Interviewer: The target is a phage protein: MSILSGVLVTRVTHGYGVSRKSGSPVPYDFAQVEYLAPANNVNKPECNITSWGYEVRQLALRNDAATIKELSDCPKLVAVDLVLEADPSNPTRNVVVAFQATKKPL

The starting minibinder is: SDLSAEAQAAILERLLEEQIDRFFPGGKLSTSTFQDLEERLRELASKKGISASLVNDAMIEFLASDDQ

Folding the sequences together gives this model.
Amino acid sequence: MSILSGVLVTRVTHGYGVSRKSGSPVPYDFAQVEYLAPANNVNKPECNITSWGYEVRQLALRNDAATIKELSDCPKLVAVDLVLEADPSNPTRNVVVAFQATKKPL
Amino acid sequence: SDLSAEAQAAILERLLEEQIDRFFPGGKLSTSTFQDLEERLRELASKKGISASLVNDAMIEFLASDDQ
């Protein structure tokens, strides 16, 4: 269990249904949280790109009704802490399981 | 970079169709496999000079699209 501190959540999504856009039925049921992180810089010998601002990052949201409900109520564009656990299906990844008021604003 | 946002979205839609068919033939897009697909699309978009910031919206829009 770990904490992602002081992030600005932009969107919480739970999508489910069947997509036929690809020509075959594709059932889907996913949940995710999007948040703002500082924009990346690139500094290589022949590539120097500096950015000022933020870019959106994504994290999986634990796909159960209670967790989705809690995160759907998460304040948007207000600093919060995201509570993370290892994803059982891929332990190299984290999944959001809760949020809490940020301990260190900013 | 020299592609319009509409052109980039069209390329992402085509990549999405290819990756869903190859990566998840007959399978379900769960939270985990949605994330795998997103990561793969970000990699492919980077190779084509398409902004990675467009990928998540393109995936959601693709799933939300009505293909009749």

Designer: All structures and outcomes here are computed predictions, with no experimental confirmation.

Interviewer: The first round changes the binder with p.Glu17Lys/p.Leu29His/p.Glu38Leu/p.Asp67Gln. What happens?

Designer: It greatly underperforms the start in silico, with no reliable placement on the target. Originally, binder loop residue Leu29 rests against target Val26 and Tyr28, while binder Glu17, Glu38 and Asp67 lie by target Lys21, Gln58 and Arg20, respectively. Histidine may suit that hydrophobic loop contact poorly, but no swap can be blamed alone.

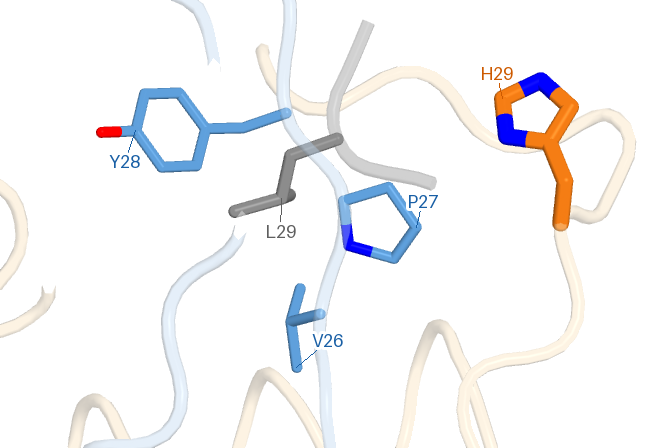
Binder p.Leu29His, overlaid on the earlier pose, with the old side chain gray, the new one orange, and target Val26, Pro27 and Tyr28 blue. Throughout, dashed lines are the polar contacts of just the one model drawn; the text follows the consensus of the predictions, so the two can differ.

Interviewer: What about p.Ser30Thr/p.Thr31Gln/p.Arg42Glu/p.Asn56Thr?

Designer: This underperforms the start, and its position is uncertain. Binder Thr31, in helix 2, normally sits against target Phe30 and Ala60 and hydrogen-bonds to the target backbone. Binder Asn56 hydrogen-bonds to target Arg11 and Gln32. Disturbing either could matter, though the swaps aren't separated.

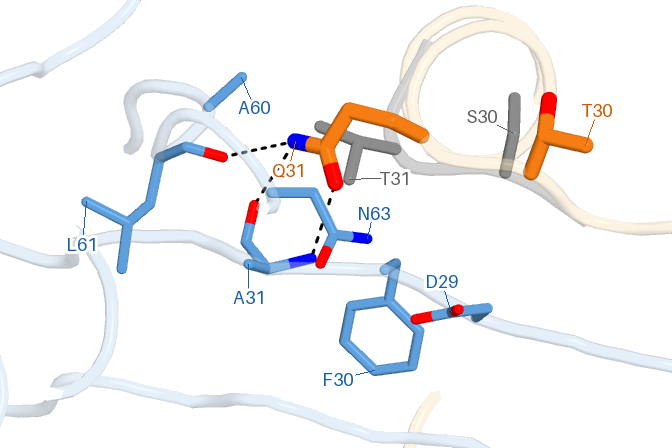
Binder p.Ser30Thr/p.Thr31Gln near target Asp29, Phe30, Ala31 and Ala60.

Interviewer: And p.Leu29Ile?

Designer: It ties with the start, which stays. Isoleucine keeps the hydrophobic contact with target Val26 and Tyr28, along with the backbone hydrogen bonds to target Pro27 and Asp29.

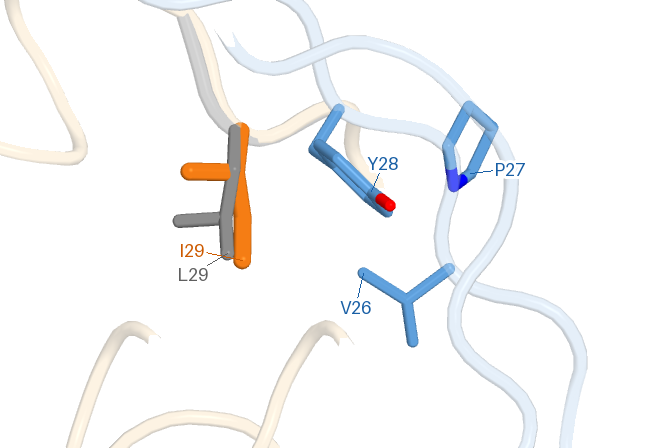
Binder p.Leu29Ile beside target Val26, Pro27 and Tyr28.

Interviewer: How does p.Leu63Tyr fare, in helix 3?

Designer: It underperforms by a wide margin and has no dependable pose. The leucine nestles against target Tyr28 and Phe30, where a larger ring with a hydroxyl may not fit.

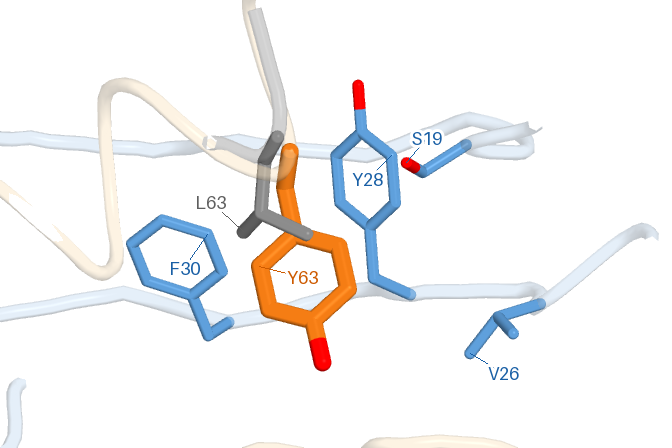
Binder p.Leu63Tyr near target Tyr28 and Phe30.

Interviewer: What does p.Asp57Gly do?

Designer: It comes out level with the start and isn't kept. The helix 3 aspartate forms a salt bridge with target Arg11 but also lies near the negative target Glu34. Glycine removes both attraction and repulsion, which may cancel out.

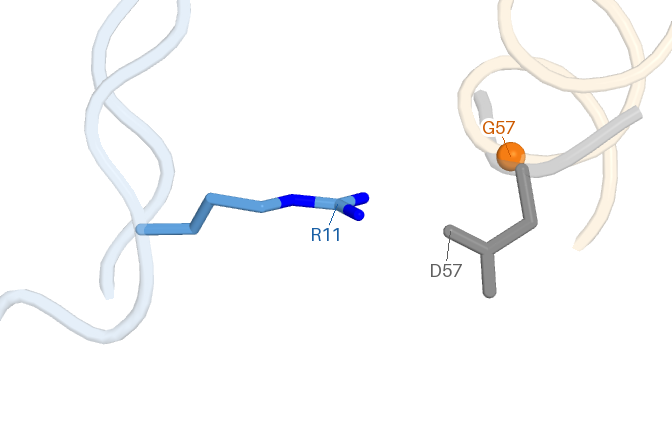
Binder p.Asp57Gly beside target Arg11.

Interviewer: And p.Ile20Asn, in helix 1?

Designer: In silico it heavily underperforms, leaving no trustworthy arrangement of the complex. The isoleucine lies against target Val26, and a polar amide is probably a poor partner for that hydrocarbon surface.

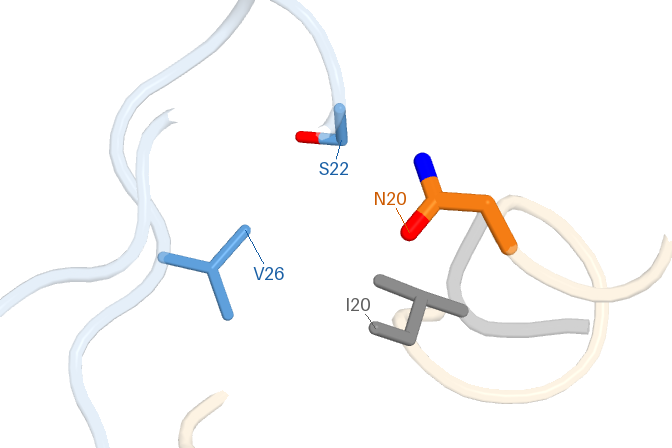
Binder p.Ile20Asn near target Ser22 and Val26.

Interviewer: What comes of p.Leu29Tyr?

Designer: It greatly underperforms the start and can't be placed reliably. Since isoleucine is tolerated here, the patch at target Val26 and Tyr28 seems to prefer a medium aliphatic side chain to a bulky polar ring. The histidine round is consistent with that.

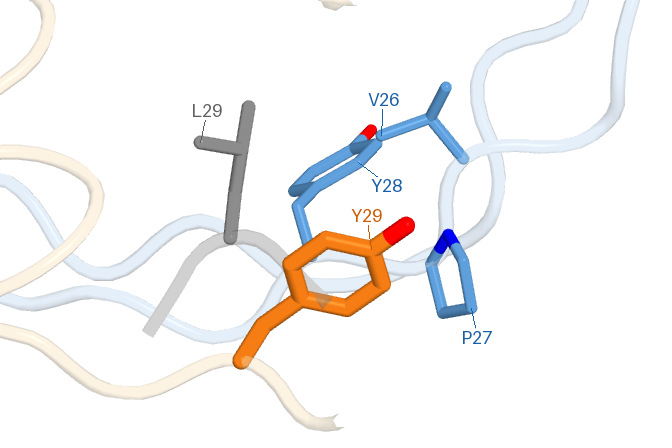
Binder p.Leu29Tyr, overlaid on the earlier pose, beside target Val26, Pro27 and Tyr28.

Interviewer: How about p.Phe62Val?

Designer: That also underperforms severely, with no settled pose. The helix 3 phenylalanine leans on target Lys21 and Ser22. A ring can cover lysine's hydrocarbon stem, which valine may be too short to reach.

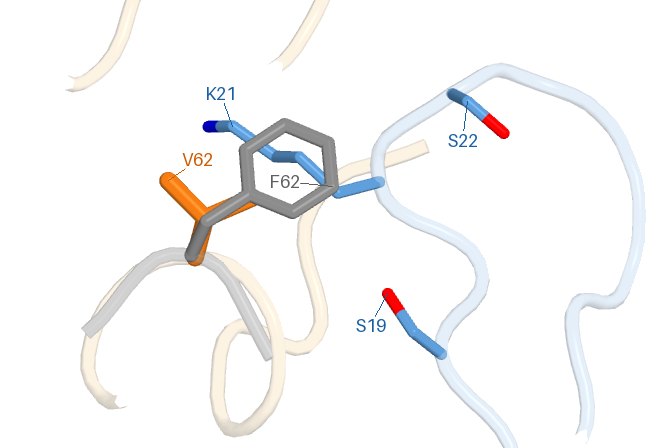
Binder p.Phe62Val near target Ser19, Lys21 and Ser22.

Interviewer: And p.Glu38Arg, in helix 2?

Designer: It far outperforms the start in silico and becomes the best design so far. The glutamate rests against target Gln58; arginine keeps that contact and adds a hydrogen bond to target Gln32. Its reach and hydrogen-bond donors probably suit these amides. Meanwhile, binder Asn56 trades its hydrogen bond with target Arg11 for one with target Glu34, and binder Ser65 gains one to target Lys21.

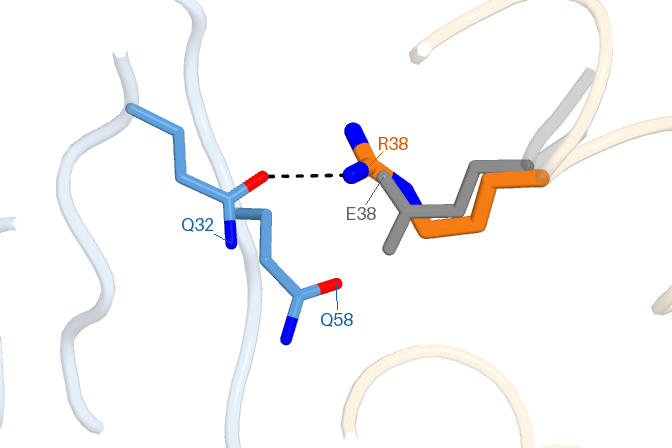
Binder p.Glu38Arg beside target Gln32 and Gln58.

Interviewer: With that carried forward, what does p.Asp21Gly do?

Designer: It matches the best design so far and isn't adopted. The helix 1 aspartate hydrogen-bonds to target Ser22 and Ser24, whereas glycine only grazes target Val26. Those bonds appear dispensable, perhaps because water can replace them.

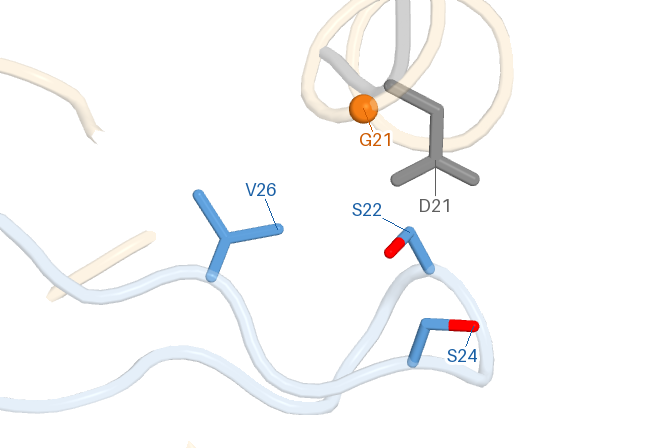
Binder p.Asp21Gly near target Ser22, Ser24 and Val26.

Interviewer: What about p.Glu13Arg?

Designer: It underperforms. The helix 1 glutamate forms a salt bridge with target Lys21, while arginine finds no lasting partner. Replacing a complementary charge with a like one is the likely cost.

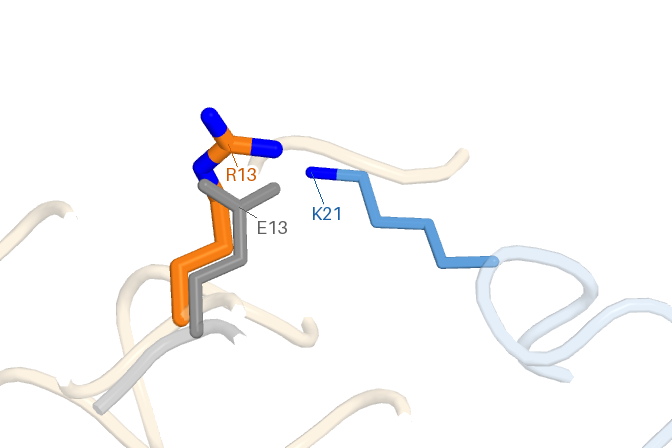
Binder p.Glu13Arg beside target Lys21.

Interviewer: How does p.Ile20Gln/p.Asn56Leu/p.Ile60Glu/p.Phe62Tyr compare?

Designer: It greatly underperforms, and the binder's placement becomes unreliable. Glutamine puts a polar group where binder Ile20 meets target Val26, echoing the asparagine swap. Leucine can't reproduce binder Asn56's hydrogen bonds to target Gln32 and Glu34. Binder Ile60, which brushes target Arg11 and Gln32, becomes charged, and the ring against target Lys21 gains a hydroxyl. Any of these could contribute.

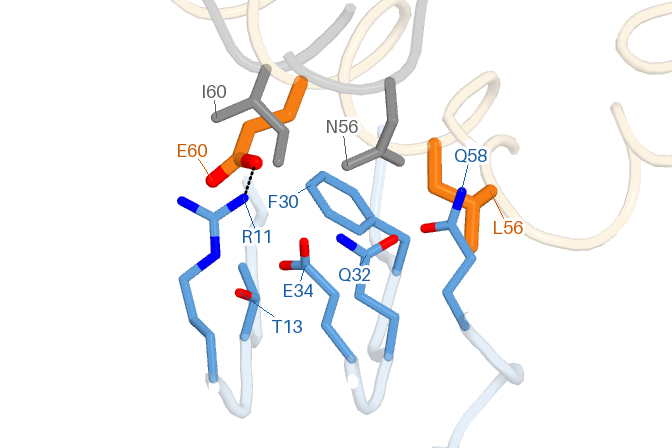
Binder p.Asn56Leu/p.Ile60Glu near target Arg11, Gln32, Glu34 and Gln58.

Interviewer: And p.Asp21Gly/p.Leu29Ile/p.Ser30Thr/p.Gln35Glu?

Designer: Together they outperform the best design so far, and all four are kept. In helix 2, binder Gln35 already lies against target Arg93, and glutamate adds a salt bridge there, despite approaching the negative target Asp87. Binder Gly21 gives up the serine hydrogen bonds. Binder Ile29 touches target Val26 as well as Tyr28, and binder Thr30, like the serine before it, only skims target Asp29 and Phe30. The swaps at 21 and 29 are each neutral alone in earlier rounds, so the salt bridge is a plausible explanation, but nothing isolates it.

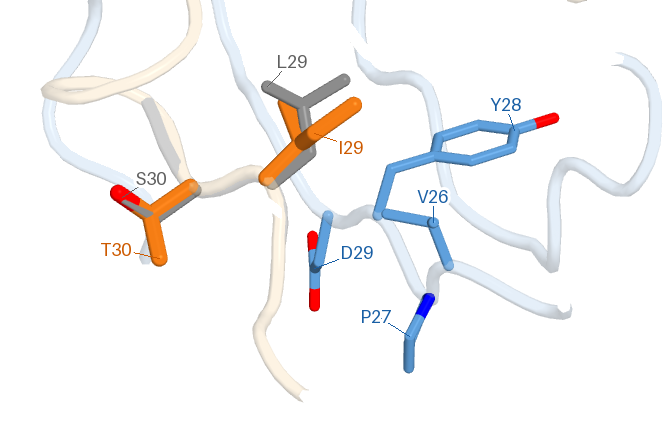
Binder p.Leu29Ile/p.Ser30Thr beside target Val26, Pro27, Tyr28 and Asp29.

Interviewer: From there, what does p.Leu63Val give?

Designer: It underperforms in silico. Valine still meets target Tyr28 and Phe30, but binder Glu35 loses its salt bridge to target Arg93, and binder Phe62 its backbone hydrogen bond to target Lys21. The shorter side chain may shift how the binder sits. Given the tyrosine result, leucine looks well sized here.

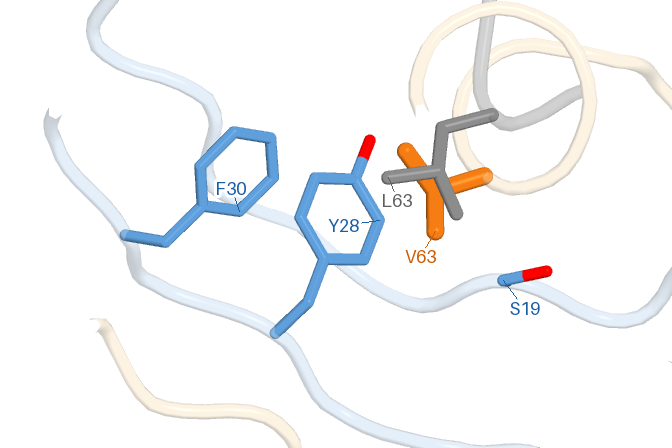
Binder p.Leu63Val near target Ser19, Tyr28 and Phe30.

Interviewer: What about p.Leu41Ile, in helix 2?

Designer: It outperforms the best design so far and takes its place. Neither side chain makes steady contact with the target, so direct contacts don't explain this. Elsewhere, binder Phe23 now meets target Val26, and binder Phe24 meets target Ser24 and Pro25. Binder Ile20 leaves target Ser22, and binder Phe62 loses its backbone hydrogen bond to target Lys21. Altered packing within the binder may reposition those phenylalanines.

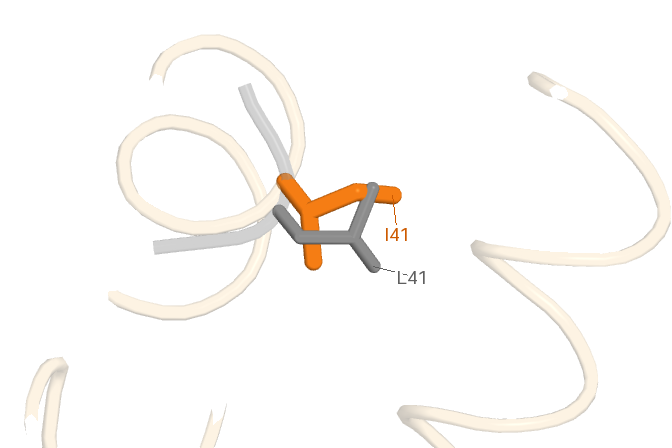
Binder p.Leu41Ile, with no target residue close enough to draw.

Interviewer: And p.Gly27Phe?

Designer: It underperforms and is dropped. Either residue in this binder loop only grazes target Val26 and Pro27, but the swap removes the new contacts of binder Phe23 and Phe24, even as binder Ile20 and Lys28 regain target Ser22 and Asp29. Glycine may permit a loop shape that phenylalanine resists.

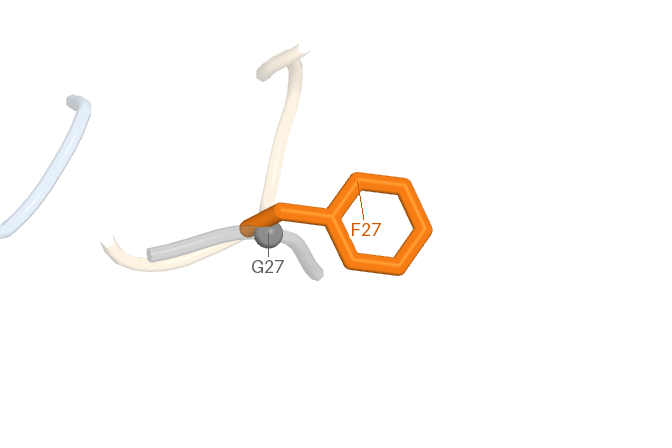
Binder p.Gly27Phe, with no target residue near enough to show.

Interviewer: Which design is best overall?

Designer: The one carrying p.Asp21Gly/p.Leu29Ile/p.Ser30Thr/p.Gln35Glu/p.Glu38Arg/p.Leu41Ile. It far outperforms the start in silico, and its interface is confidently predicted.

Its sequence is: SDLSAEAQAAILERLLEEQIGRFFPGGKITTSTFEDLRERIRELASKKGISASLVNDAMIEFLASDDQ

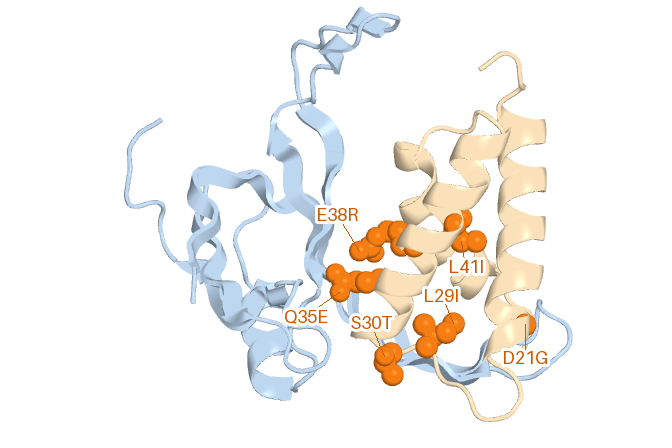
The whole final complex, with the target pale blue, the binder pale orange, and side chains that differ from the start as orange spheres.

Interviewer: So what does this target want from a binder?

Designer: The predictions favor well-fitted hydrophobic side chains against target Val26, Tyr28 and Phe30: isoleucine at binder position 20, leucine or isoleucine at 29, and leucine at 63. Backbone hydrogen bonds from binder position 29 accompany these, and binder Phe62 covers target Lys21.

Around that center, they favor complementary polar groups, most clearly binder Arg38 reaching target Gln32 and Gln58, and binder Glu13 pairing with target Lys21. Binder Glu35 against target Arg93 is supported only in combination. Binder Ile41 and Gly27 seem to help indirectly, through shape.

In the binder, the predictions argue against a polar residue at 20, tyrosine at 29 or 63, shrinking 62 or 63 to valine, a positive charge at 13, and bulk at 27.